# Fitting a minibinder to a thioredoxin family protein

This site asks a binder to cover greasy tryptophan, phenylalanine and leucine side chains while accommodating the charged residues and exposed backbone around them. Much of it is loop, and any polar group that gets buried needs a partner to replace the water it loses.

The target was a thioredoxin family protein from Bacteroidota, possibly a single domain of it: MVPGKQDLYAQKTESQNSFQVYKVYADAGYELKYAKERALKAHKNIIIFVGGNWCVWCKRLDAFLNNDPQITAALGEYEVMHINYSKENKNEKILAELNNPQQFGFPVIVLLDDKGNYMATQNTGDLESGKSYSKEKVMDFLHKWSFKNINNQ

The starting design was a 93-residue minibinder: QNYSEEEKRRMYRRLAEVSRRVDLEYFDSPEEMINMMRGQGMIDREEKRQFRFLLEEYRRRHGGHHGHHGNHDEDRRELYEFLDEVYDEAERQ

Predicted starting complex, target first:
Amino acid sequence: MVPGKQDLYAQKTESQNSFQVYKVYADAGYELKYAKERALKAHKNIIIFVGGNWCVWCKRLDAFLNNDPQITAALGEYEVMHINYSKENKNEKILAELNNPQQFGFPVIVLLDDKGNYMATQNTGDLESGKSYSKEKVMDFLHKWSFKNINNQ
Amino acid sequence: QNYSEEEKRRMYRRLAEVSRRVDLEYFDSPEEMINMMRGQGMIDREEKRQFRFLLEEYRRRHGGHHGHHGNHDEDRRELYEFLDEVYDEAERQ
Repeated sequence: MVPGKQDLYAQKTESQNSFQVYKVYADAGYELKYAKERALKAHKNIIIFVGGNWCVWCKRLDAFLNNDPQITAALGEYEVMHINYSKENKNEKILAELNNPQQFGFPVIVLLDDKGNYMATQNTGDLESGKSYSKEKVMDFLHKWSFKNINNQ
Repeated sequence: QNYSEEEKRRMYRRLAEVSRRVDLEYFDSPEEMINMMRGQGMIDREEKRQFRFLLEEYRRRHGGHHGHHGNHDEDRRELYEFLDEVYDEAERQ
């Protein structure tokens, strides 16, 4: 191997490529249809993460959400879905139907009720703490939009 | 007016620096570029606000562009024209 050429984009891309939570080529409209069916049956609101495998902050959010049992349990009250946004597939049609959450940056969260009706868009910048996220703010957010809380149960 | 001329020069130089580290072919608009720069961790939250300020100031001088998303060619043209101004401003004494 010959050292001497370094591509900063290639280095960032390589680091991000181990993160494969977002299905680059999936049709998110099709996936959302089935997510709505599951959500209605399970009496769960839908939480949608919009971002991409290129996205360092999306990786940080995913790591944060998976490393705490209390947060993982709170997410278990939701039908969880990811929508890819990348140069290969921007899912523009379905994102327009969800009020263009990509305008807020990445990652961004969209909340739907159990019938698939739009409730809110959450800018995840508001949940940041240092190079990660605030457990208190994330737990408050997940409680606020849960099916039980929205329906006074 | 929230930034001095000296502050804006530093902001232009920073945006010029970061923009040279991305492949512009992948962006359809200046907003997309700025948002993806932030998501990639290339800029912090304050820098994102500064770059959005420069974009909005640019639009005001050029008759406004209100985030119209119906024409990718027009948005890409704005991206390159905006960056031309950024590079010019970054080199201004």

All structures and outcomes here were computed, and none was tested in the lab. Each candidate carried one swap and was compared with the working design, meaning the best one up to that point.

## Helix 2 and the loop before it

The first candidate carried G39V, and predicted binding was sharply reduced. In helix 2 of the binder, Gly39 had formed backbone-to-backbone hydrogen bonds with the target's Val56 and Trp57. With valine, the model found no reliable binding arrangement. Such a close backbone approach probably left too little room for a branched side chain, so glycine stayed.

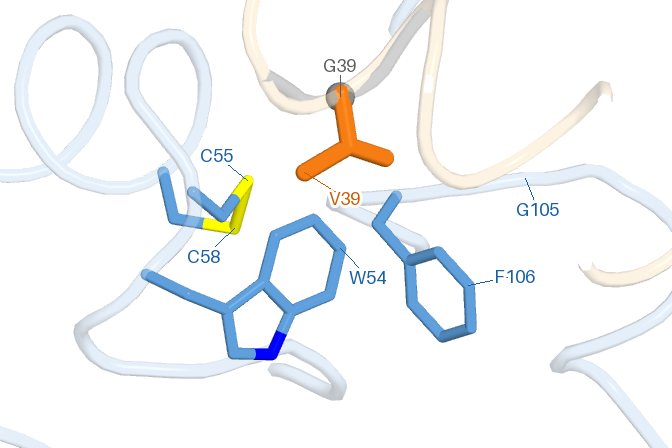
G39V laid onto the earlier pose near the target's Trp54, Cys55 and Phe106, with the old side chain gray, the new one orange and target residues blue. The close-ups each come from a single predicted structure, whose polar contacts are dashed; the text goes by what most predictions agree on, which may be fewer bonds.

With D23F, predicted binding improved. The binder's Asp23, in the loop before helix 2, had only grazed the target's Tyr9, whereas phenylalanine lay against Val2, Lys5, Gln6 and Asp7 near the target's N-terminus. Its neighbours joined in: the binder's Arg21 and Val22 gained backbone hydrogen bonds with Gln6 and Lys5, respectively, and its Tyr26 met Asp7. The ring probably gave this stretch of target a broad surface to settle on, which a small, charged aspartate could not. This became the working design.

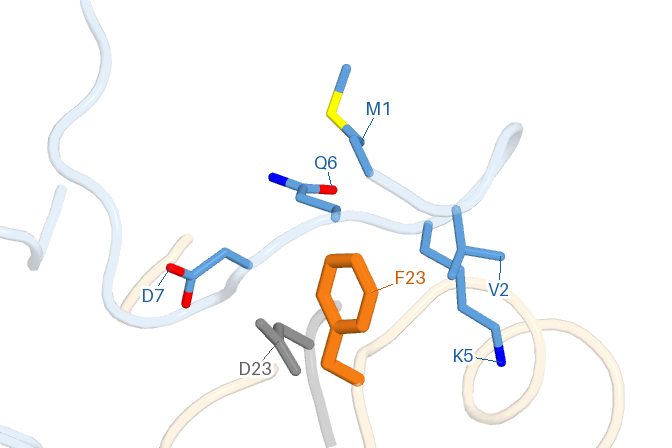
D23F with the target's Met1, Val2, Lys5, Gln6 and Asp7.

Q40M, in helix 2, made the binder more likely to bind, by the model. Gln40 had rested against the target's Leu8 and Trp54 and hydrogen-bonded to the backbone of Leu8, Ala10 and Trp54. Methionine kept the packing and gave up those bonds. Elsewhere, the binder's Tyr26 gained a hydrogen bond to Asp7, while Val22 lost contact with Leu8, and Phe27 and Glu32 with Tyr9. A flexible, nonpolar side chain may have suited the leucine and tryptophan better than an amide, which is costly to strip of water. Met40 joined Phe23 in the working design.

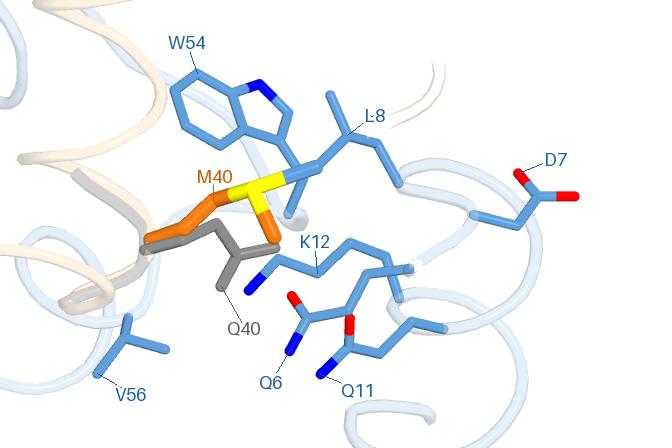
Q40M among target residues including Leu8, Trp54 and Val56.

## Helix 3 and the end of helix 1

K48V left predicted binding essentially unchanged. From helix 3, the binder's Lys48 had hydrogen-bonded to the backbone of the target's Phe104, but valine made no lasting contact. The binder's Arg52 gained a bond to the Gln103 backbone, and its Arg45 stopped leaning on Glu128. The lysine's bond may have been worth little, or Arg52 may have compensated. The swap was not kept.

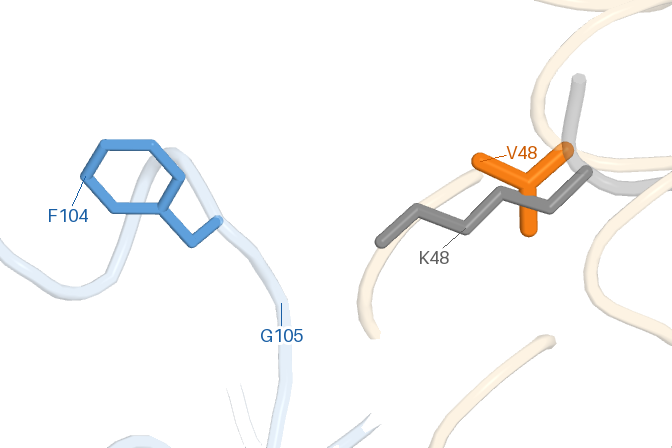
K48V beside the target's Phe104 and Gly105.

R20Q, near the end of helix 1, was predicted to be tolerated. The binder's Arg20 had only brushed the target's Gly4 and Lys5, and the glutamine variant made a backbone hydrogen bond with Lys5. Neither that bond nor removing a positive charge near the lysine brought a clear benefit, so arginine remained.

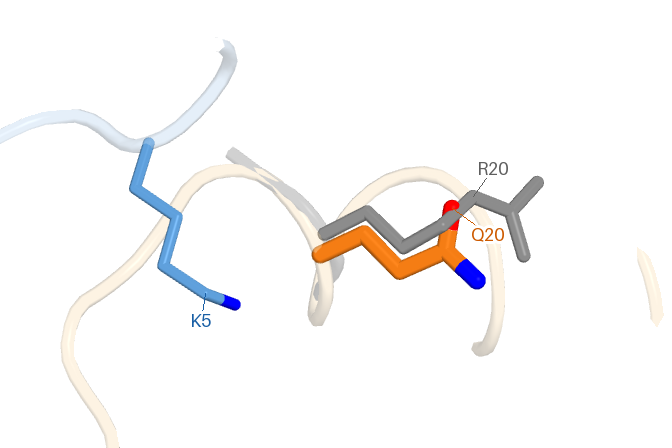
R20Q next to the target's Lys5.

## Around the target's Trp54, Leu8 and Phe106

For G39A, predicted binding held level. Alanine preserved the glycine's backbone bonds to the target's Val56 and Trp57 and added contact with Trp54 and Phe106, while the binder's Asn35 lost its packing against Phe106. There was apparently room for a methyl group, though filling it brought no net gain. The working design kept Gly39.

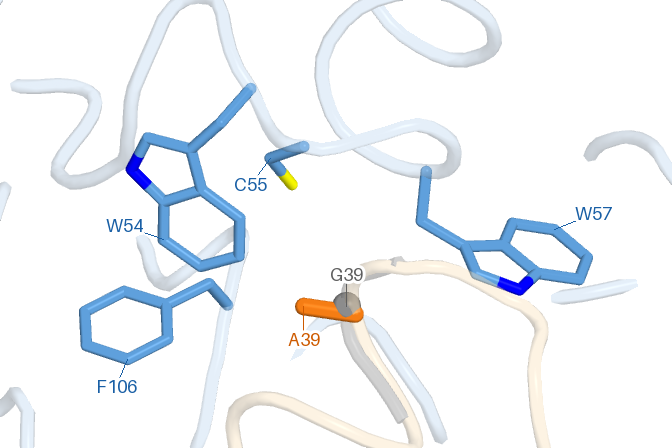
G39A with the target's Trp54, Cys55, Trp57 and Phe106.

The loop swap Y26M left the binder about as likely to bind, by the model. Tyr26 had hydrogen-bonded to the target's Asp7 and lain against Asp7, Leu8 and Lys87. Methionine retained only Leu8 and Lys87. The binder's Phe27 also came away from Leu8, and its Asp28 no longer sat near the like-charged Glu92 of the target. The tyrosine hydroxyl seemed dispensable, although relief of that repulsion could have masked a cost. Tyrosine stayed.

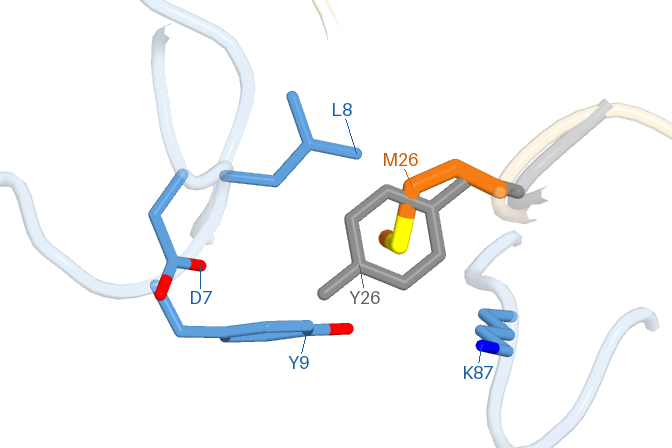
Y26M with the target's Asp7, Leu8, Tyr9 and Lys87.

G39M was predicted to be severely damaging. Where glycine had bonded to the backbone of the target's Val56 and Trp57, methionine left the model unable to place the binder with confidence, and it was dropped. With alanine accepted and both valine and methionine failing, size looked like the limit: even a flexible chain probably had nowhere to go without forcing the backbones apart.

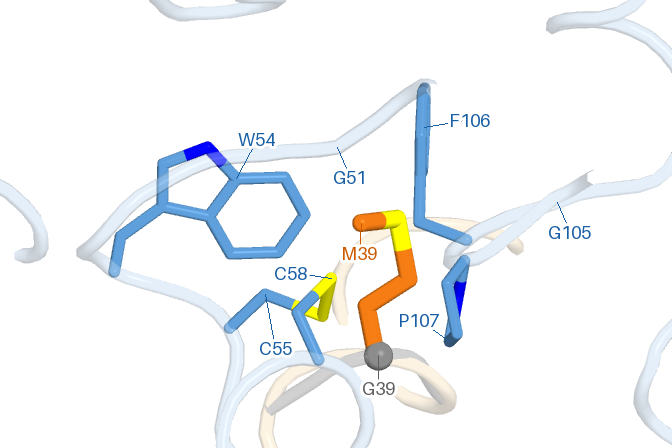
G39M laid onto the earlier pose near the target's Trp54, Cys55, Cys58 and Phe106.

R20A made no real difference to predicted binding and was not adopted. The binder's arginine had skimmed the target's Gly4 and Lys5, and alanine still skimmed Lys5. Losing most of the side chain at no cost suggested that it had been doing little at the interface.

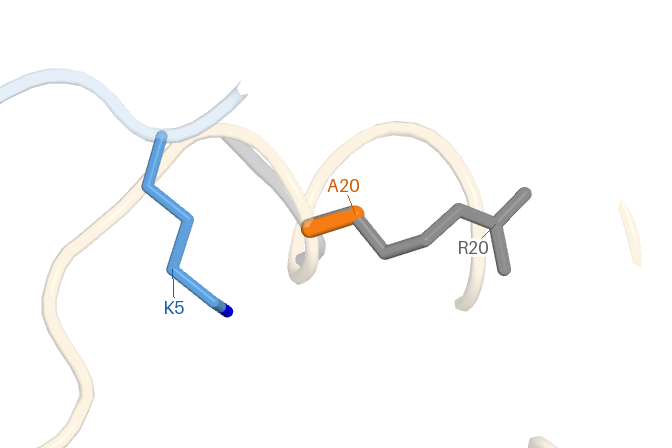
R20A beside the target's Lys5.

With M40F, the binder became less likely to bind, by the model. Met40 had nestled against the target's Leu8 and Trp54. Phenylalanine kept Trp54 but exchanged Leu8 for Tyr9 and Lys12, with a backbone hydrogen bond to the latter, while the binder's Met42 took up contact with Leu8. The rigid ring seemed to rearrange a spot that the slimmer methionine had fitted well, so being hydrophobic was apparently not enough. Methionine was retained.

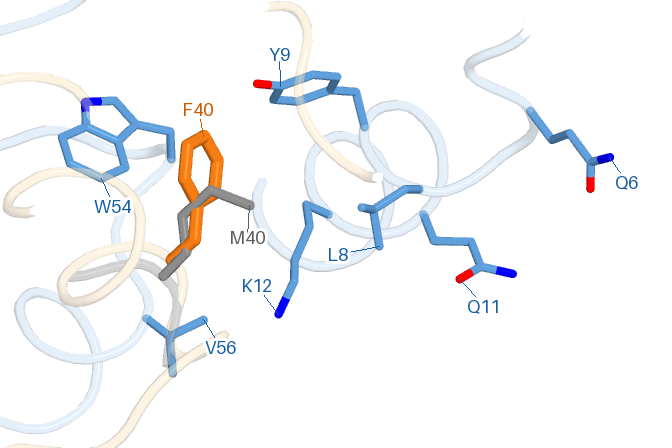
M40F among target residues including Leu8, Tyr9, Lys12 and Trp54.

F27Y was predicted to be neutral. In the binder's loop, Phe27 had rested on the target's Leu8, which tyrosine hardly reached. A hydroxyl offers a leucine nothing, but loosening this contact had no clear cost, suggesting that it was secondary. Phenylalanine stayed in place.

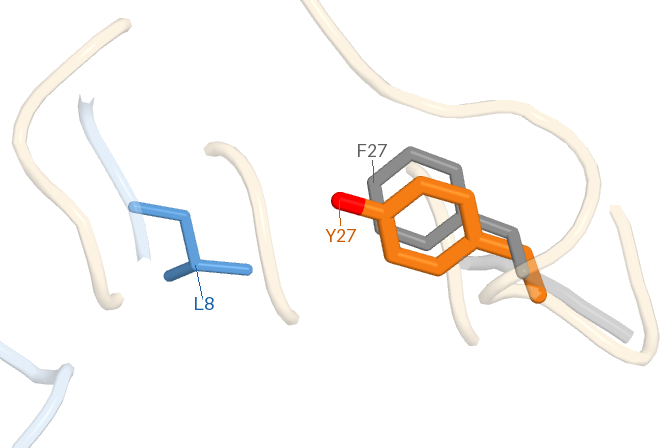
F27Y near the target's Leu8.

N35S, in helix 2, reduced predicted binding. The binder's Asn35 had hydrogen-bonded to the backbone of the target's Gln102 and Gln103 and sat against Gly105 and Phe106. Serine kept only the Phe106 contact, probably because it was too short to replace the amide. The binder's Arg52 picked up a bond to the Gln103 backbone, but farther away Arg21 lost its bond to Gln6, Phe23 its packing against Asp7, and Tyr26 its bond to Asp7. Those changes may have contributed too. Asparagine was kept.

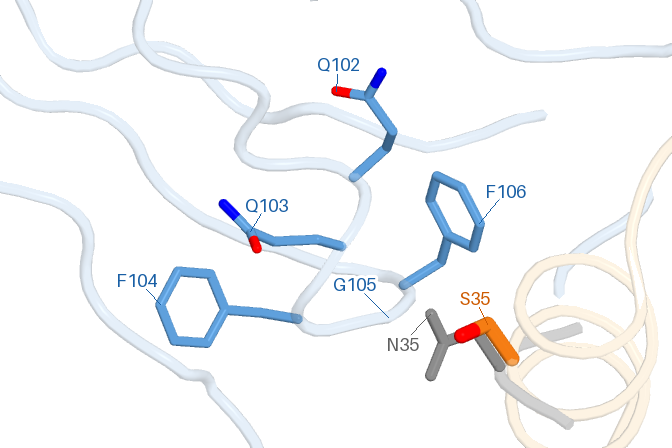
N35S with the target's loop and helix residues Gln102 through Phe106.

## Along the target's N-terminal stretch

After R20D, predicted binding was again unchanged. The binder's arginine had made only glancing contact with the target's Gly4 and Lys5, and the aspartate variant formed a backbone hydrogen bond with Lys5. Opposite charges might have been expected to pair, but no salt bridge appeared. The position seemed indifferent to charge, and Arg20 stayed.

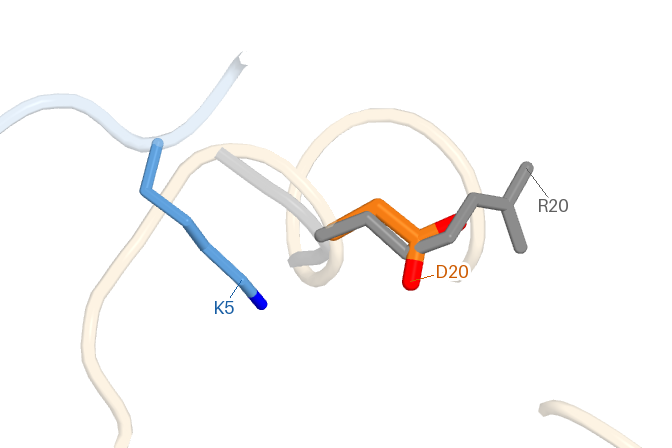
R20D next to the target's Lys5.

R21M, also in helix 1, was predicted to be tolerated. The binder's Arg21 had shared a backbone-to-backbone hydrogen bond with the target's Gln6, whereas methionine passed lightly over Gly4, Lys5 and Gln6. That bond was apparently not essential, and the swap was not carried forward.

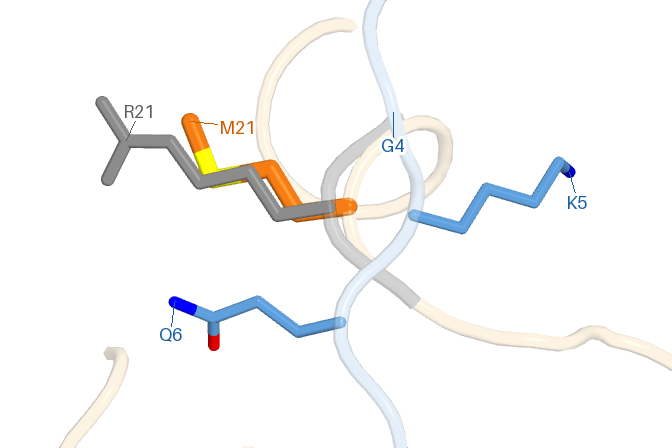
R21M with the target's Gly4, Lys5 and Gln6.

Y26A left predicted binding about where it had been. Alanine gave up the tyrosine's contacts with the target's Asp7 and Leu8, stayed against Lys87 and made a backbone hydrogen bond with Lys90. The binder's Arg21 and Val22 lost their backbone bonds to Gln6 and Lys5, and Phe23 lost contact with Lys5. The contacts did not readily explain why so many losses cost so little. The working design remained as it was.

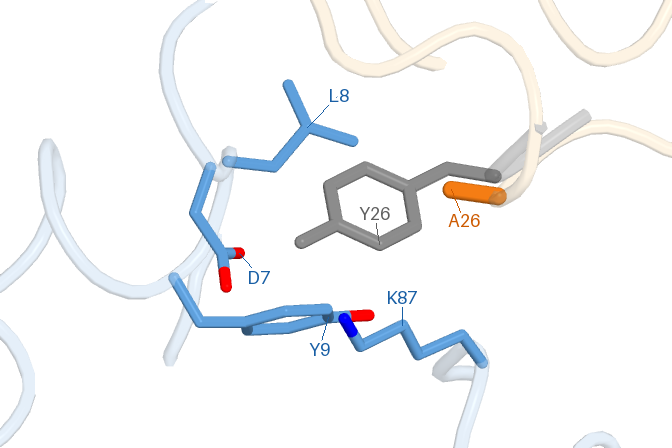
Y26A with the target's Asp7, Leu8, Tyr9 and Lys87.

## What this target wants from a binder

The best design overall combined D23F and Q40M. Its predicted binding was greatly improved over the start, and its interface was modelled with confidence.

The final sequence was: QNYSEEEKRRMYRRLAEVSRRVFLEYFDSPEEMINMMRGMGMIDREEKRQFRFLLEEYRRRHGGHHGHHGNHDEDRRELYEFLDEVYDEAERQ

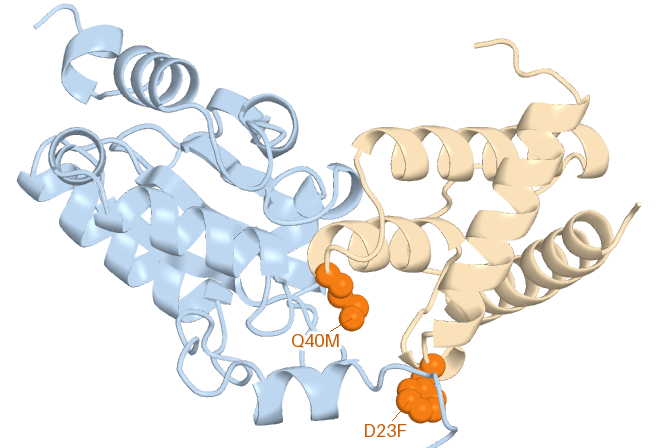
The whole final complex, with the target pale blue, the binder pale orange and the side chains changed by D23F and Q40M as orange spheres.

The predictions favored a close-fitting helix 2, with glycine or alanine at binder position 39 against the backbone of the target's Val56 and Trp57. They favored flexible, nonpolar methionine at 40 against Leu8 and Trp54, and asparagine at 35 to reach the backbone of Gln102 and Gln103. In the preceding loop, they preferred an aromatic ring at 23 to aspartate, as a surface for the target's N-terminal residues.

Around these, the binder's Met36 covered Trp54 and Phe106, Arg38 lay against Trp57 and paired with Glu128, and Asp28 and Glu32 formed salt bridges with Lys90. None of those binder residues was swapped, so their importance remained untested. Binder positions 20, 21, 26, 27 and 48 accepted the substitutions tried without a predicted gain. The changes to avoid, by the model, were shortening Asn35 to serine, putting phenylalanine at 40 and, above all, placing a side chain as large as valine or methionine at 39.